Nanobody mutations at a strand-and-helix surface of a peroxiredoxin

This site asked a binder to cover a small nonpolar patch while accommodating the exposed backbone, lysines and aspartates around it, so hydrophobic packing, hydrogen bonding and both signs of charge had to be reconciled at close quarters. The target was a thioredoxin-dependent peroxiredoxin from Verrucomicrobiota, and the binder was a nanobody.

Target sequence: MKLPRLLALMSILSLLTGLARAEALKVGAAAPVVTAIADNGKPLNLGDVYKNNAYTLVWFYPKALTGGCTKQGCSLRDAAADLKKHGVAVVGVSNDTVELQKKFKDTNNFPFPLLADTDKKVVKAFGQNGVAFPSREAYLIDRSGKVVYHDERQTDKQAEKVLAFLASKKS

Starting nanobody: EVQLVESGGGLVQPGGSLTLSCAASGFTFSTYTMAWYRQAPGKKRELVAYIDSNGDTDYMKSVKGRFTISRDNAKNSVYLQMNSLRAEDTAVYYCAAINDATNSDYWGQGTLVTVSS

This is the structural model for those sequences.
Amino acid sequence: MKLPRLLALMSILSLLTGLARAEALKVGAAAPVVTAIADNGKPLNLGDVYKNNAYTLVWFYPKALTGGCTKQGCSLRDAAADLKKHGVAVVGVSNDTVELQKKFKDTNNFPFPLLADTDKKVVKAFGQNGVAFPSREAYLIDRSGKVVYHDERQTDKQAEKVLAFLASKKS
Amino acid sequence: EVQLVESGGGLVQPGGSLTLSCAASGFTFSTYTMAWYRQAPGKKRELVAYIDSNGDTDYMKSVKGRFTISRDNAKNSVYLQMNSLRAEDTAVYYCAAINDATNSDYWGQGTLVTVSS
């Protein structure tokens, strides 16, 4: 009796966790709580970031130090004061190494951490399975860890879109 | 008062094993990500391994498969089992506690590991 019960428990738990990872993360869903190494060489737990801020913007980009990704990051950097006024912390994610993420951050003076998701743990938790590179998506997550906004086609106007969304919530 | 106290360092031959321990006090241990860092003379400090509050672990490439990080929340302790030690593992090893929800990072004083014939 032990083996059938253990297998059933393991199967149910795997299905629940796998189901959450297999589907695209939707508005209203619980955001993943995963840990990855940031550009400064320290582990960063996303759950800690959610709890410490009114909102967390997790933005994904295919590759550090490329033109499109640089424009996106610079847009978020240039809006940093407005994002901070709304309690928004920013976290960038790609599968680049810690060293490349640090170079990307330093070269562009980004005021936010960049996660080196080299084993794709973070991108898979957010529903991007089977990809060679992260797609340009962004998620806005509230303090409780709930996804409140999702941009499926991230542009160099990401900060503008997020701020417009937050302005619409006040009314 | 927060304290992180490392122990278990020493001299060991190449291919040998050591277990490092870190005893924590003064904070809610179970909510922190625990990590081991090392610093060799003249080198920058580097992350060796971490274990988060959910028990999820990761390792630097050069130690993966040789080192195992673990934690015991009942004893407020984190461990690093180091097997198949190499000369390049020689360093001072530091225990660290990290929780971005509290904006708190705590560091131990370090324990020396020397791998030499």

All structures and changes in binding described here were computational predictions, not experimental observations. Residues are numbered sequentially along each chain, without an antibody numbering scheme. Each mutant was built on and compared with the baseline, the best design up to that point.

The first mutant was Y50->N in CDR2. The tyrosine lay against target T35, I37 and P43, and hydrogen-bonded to K121 and the backbone of T35. Computed binding went down sharply, and the mutant could not be placed reliably on the target. Asparagine was probably too short and polar to replace a ring spanning that patch.

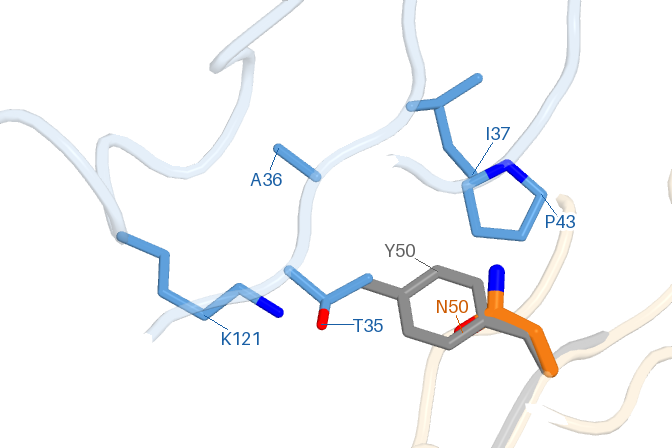
Y50->N overlaid on the baseline pose, with the old side chain gray, the new one orange, and target T35, I37, P43 and K121 blue. In every panel, a dashed line is a polar contact in that particular model; the text counts only contacts that most of the models share.

Y50->E exchanged the same ring, and its hydrogen bond to target K121, for a flexible acid. The modelled interaction became far weaker, with no dependable binding geometry. Glutamate could in principle pair with lysine, but that apparently did not make up for losing the ring over I37 and P43.

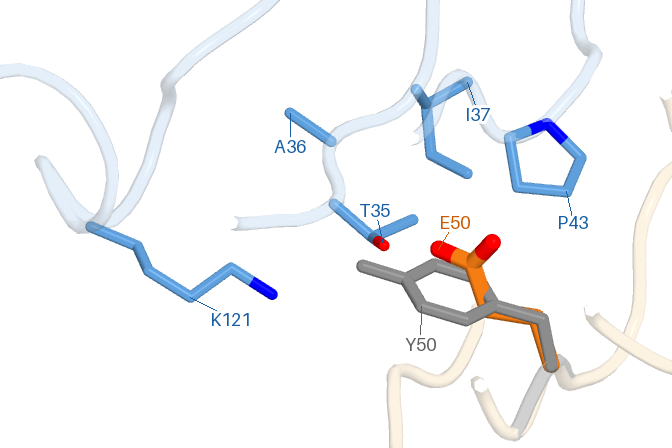
Y50->E overlaid on the baseline pose beside target T35, I37, P43 and K121.

N54->D altered a CDR2 residue that only grazed target V33. The result was a large drop in computed binding and no trustworthy pose. So slight a contact did not explain the loss, although adding an acid among the binder's D52, D56 and D58 may have been unfavorable.

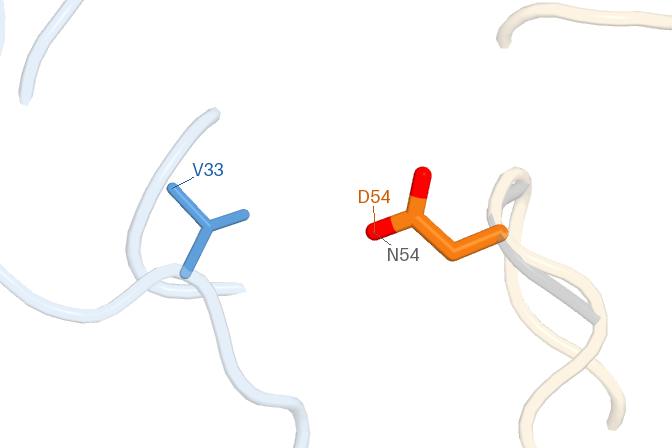
N54->D overlaid on the baseline pose near target V33.

In CDR3, D100->R reversed a charge that sat close to the target's acidic D48. The backbone of D100 hydrogen-bonded to target D48 and N52. Computed binding fell steeply, and the complex became uncertain. Whatever the charge reversal offered, arginine may have been too bulky where the loop approached the helix so closely.

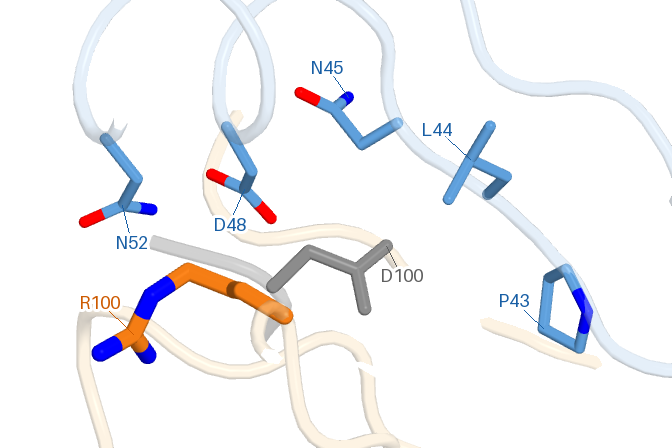
D100->R with target P43, L44, N45, D48 and N52.

Y50->T put a small, branched alcohol in place of the tyrosine covering target T35, I37 and P43. This made the modelled interaction much weaker and left no clear pose. Threonine retained a hydroxyl, but presumably held it too near the backbone to reach the tyrosine's partners.

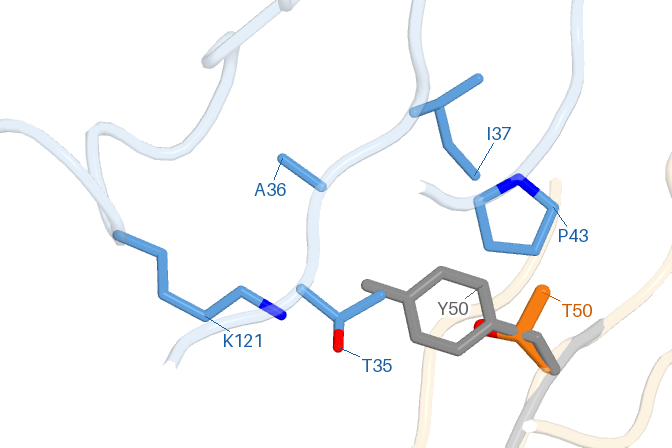
Y50->T overlaid on the baseline pose with target T35, I37, P43 and K121.

I98->F, again made on the starting design, enlarged a CDR3 side chain that rested on target P43. Computed binding went up substantially, and this mutant became the baseline. F98 packed against both K42 and P43, while the binder's L47 lost its contact with P43. The broad ring likely suited the proline and the nonpolar stem of the lysine well enough to outweigh that loss.

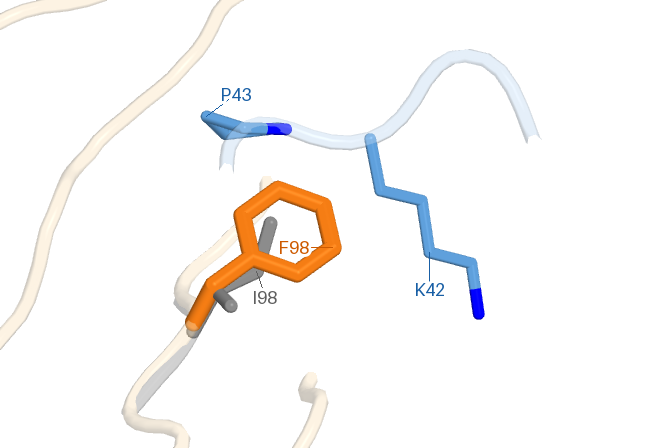
I98->F beside target K42 and P43.

A101->V added bulk to a CDR3 alanine that touched target D48. The modelled interaction got weaker, so alanine stayed. Valine still touched D48 but found no new partner, suggesting that its branches brought crowding or unrewarded nonpolar surface to a polar helix.

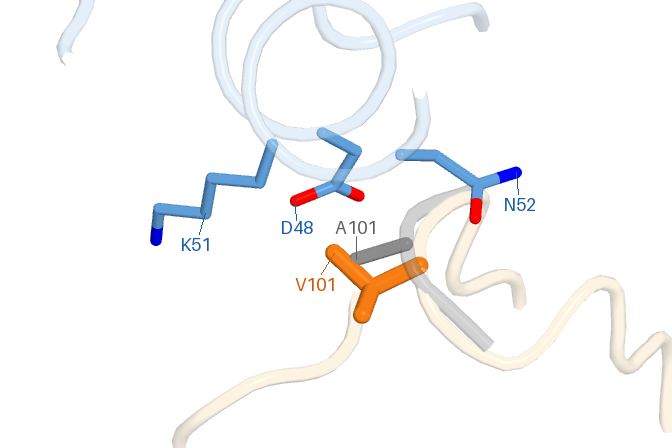
A101->V with target D48, K51 and N52.

Y50->Q was made in the F98 baseline, where the tyrosine still contacted target T35, I37, P43 and K121. Computed binding dropped far below the baseline, and no reliable arrangement emerged. Glutamine offered more reach than asparagine without glutamate's charge, so the missing ring seemed the likelier problem.

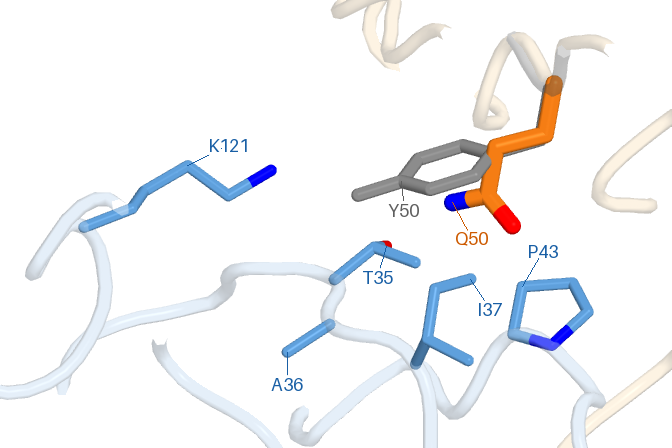
Y50->Q overlaid on the baseline pose near target T35, I37, P43 and K121.

Y50->V offered a purely nonpolar side chain to the target's T35, I37 and P43, in place of the tyrosine. A much weaker modelled interaction followed, with the binder's placement unresolved. Hydrophobicity alone appeared insufficient. All the replacements at this position were consistent with a need for tyrosine's size and shape, though none cleanly separated the ring's role from the hydroxyl's.

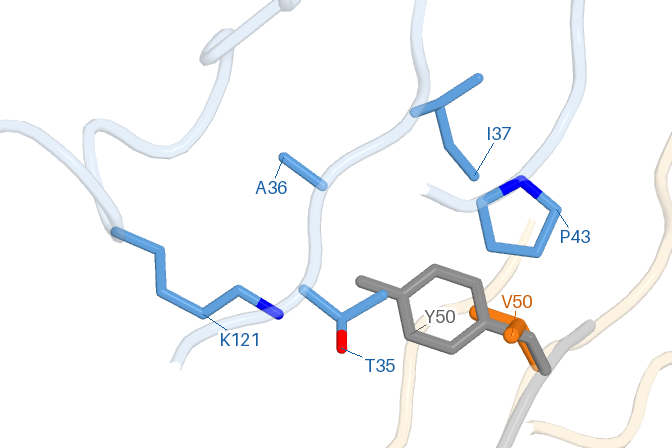
Y50->V overlaid on the baseline pose against target T35, I37, P43 and K121.

The next mutant combined Y32->F + D58->N. Y32 in CDR1 had no persistent contact with the target, while D58 in CDR2 sat near another acid, target D119. Computed binding rose, and both mutations entered the baseline. F32 likewise made no lasting contact, but N58 hydrogen-bonded to D119. Turning a repulsion into a hydrogen bond was a plausible explanation, although neither mutation was tested alone and the gain belonged to the pair.

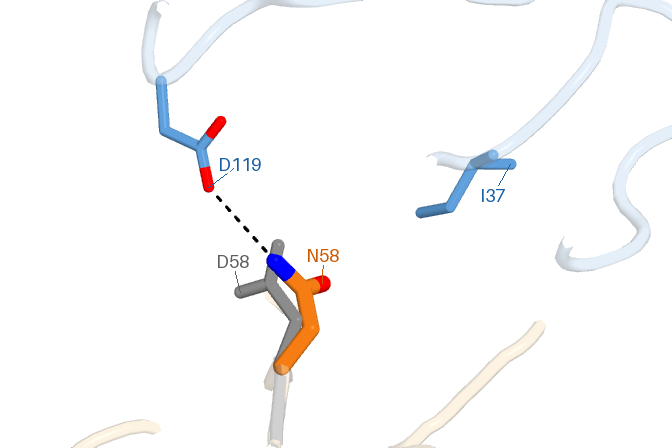
D58->N with target I37 and D119.

D105->E lengthened the CDR3 acid that formed a salt bridge with target K42. The modelled interaction got stronger, and the mutation was carried forward. E105 kept the salt bridge and also packed against K42. Its extra methylene probably let it lie along the lysine while keeping the charges paired.

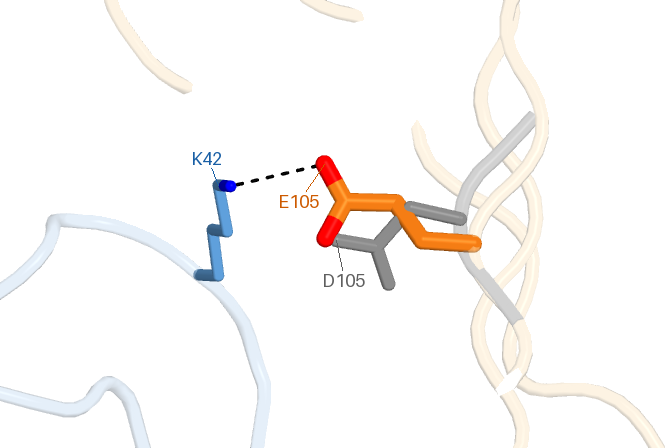
D105->E beside target K42.

F98->W expanded the ring that lay on target K42 and P43. Computed binding went down by a wide margin, leaving no credible pose, and phenylalanine was retained. Taken with the isoleucine result, this suggested a limit of size or shape: a phenyl ring filled the space, whereas an indole may not have fitted.

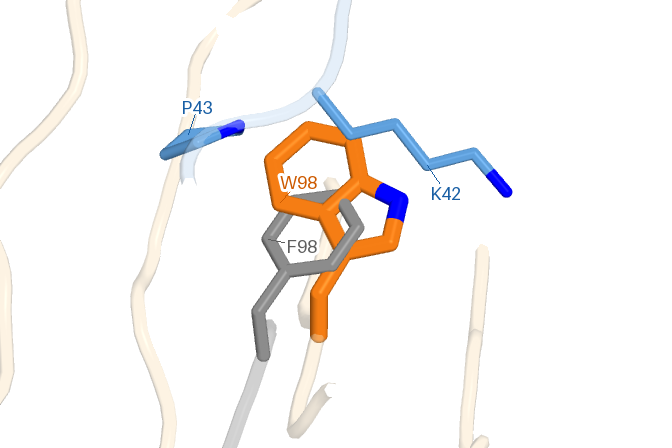
F98->W with target K42 and P43.

D56->S removed a CDR2 charge that had no consistent partner on the target. The modelled interaction was essentially unchanged, and the baseline kept D56. Serine just brushed target K121, which suggested a peripheral position where neither side chain contributed much.

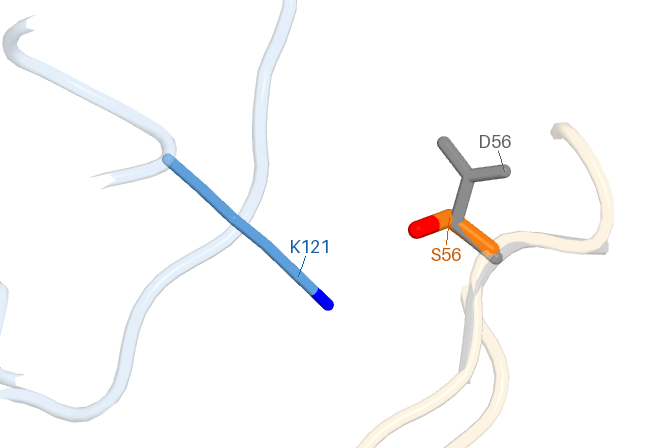
D56->S near target K121.

T33->L placed a larger hydrophobic residue in CDR1, where threonine touched target P43. The modelled interaction weakened greatly, and the mutant had no well-defined position on the target. With the binder's Y50 and F98 already gathered around that proline, leucine may have lacked room.

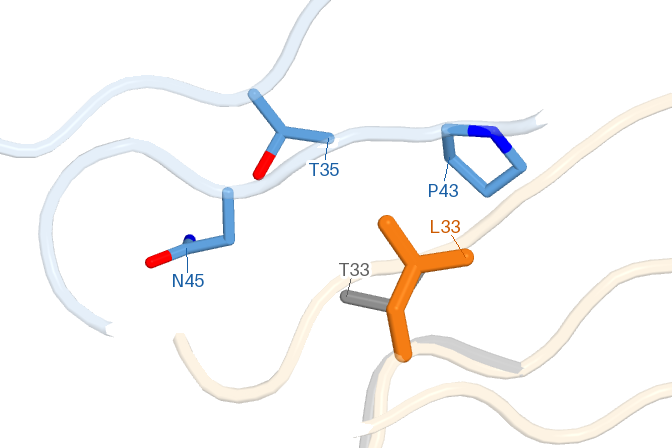
T33->L overlaid on the baseline pose with target T35, P43 and N45.

N103->D converted a CDR3 amide, hydrogen-bonded to target N52, into an acid. Computed binding stayed about level, and N103 was kept. Aspartate preserved the hydrogen bond, probably because either side chain could accept one from the target's amide.

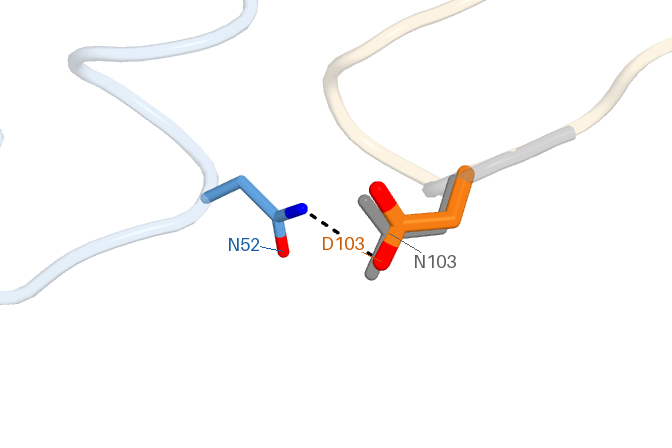
N103->D beside target N52.

The best design overall carried Y32->F + D58->N + I98->F + D105->E. Its computed binding was far above that of the starting nanobody, and its interface was predicted with confidence.

Final nanobody: EVQLVESGGGLVQPGGSLTLSCAASGFTFSTFTMAWYRQAPGKKRELVAYIDSNGDTNYMKSVKGRFTISRDNAKNSVYLQMNSLRAEDTAVYYCAAFNDATNSEYWGQGTLVTVSS

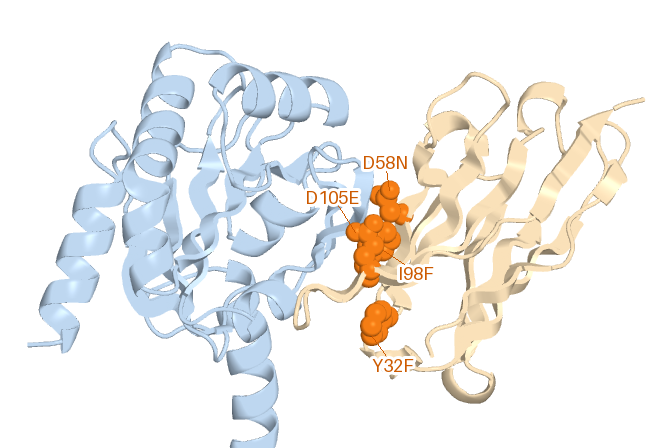
The final complex, with the target pale blue, the binder pale orange and the side chains that differ from the start as orange spheres.

The predictions favored a binder centered on the target's strand residues T35, I37, K42 and P43. That meant tyrosine at binder position 50 for packing and a backbone hydrogen bond, phenylalanine at 98 across K42 and P43, a compact threonine at 33, and glutamate at 105 to pair with and lie against K42. In the final model, binder L47 touched I37, D52 hydrogen-bonded to T35, and Y37 hydrogen-bonded to the backbone of G41. Along the target helix bearing D48 and N52, the preference was for keeping binder D100 and a small A101, with either asparagine or aspartate at 103. A neutral N58 was favored in company with F32, though its hydrogen bond to target D119 was not among the final model's contacts.

The changes that the predictions argued against were smaller, nonaromatic residues at binder position 50, an acid at 54, and extra bulk in the form of leucine at 33, tryptophan at 98, arginine at 100 or valine at 101. Computed binding gained from modest adjustments of shape and charge that left the tyrosine and its neighboring contacts in place.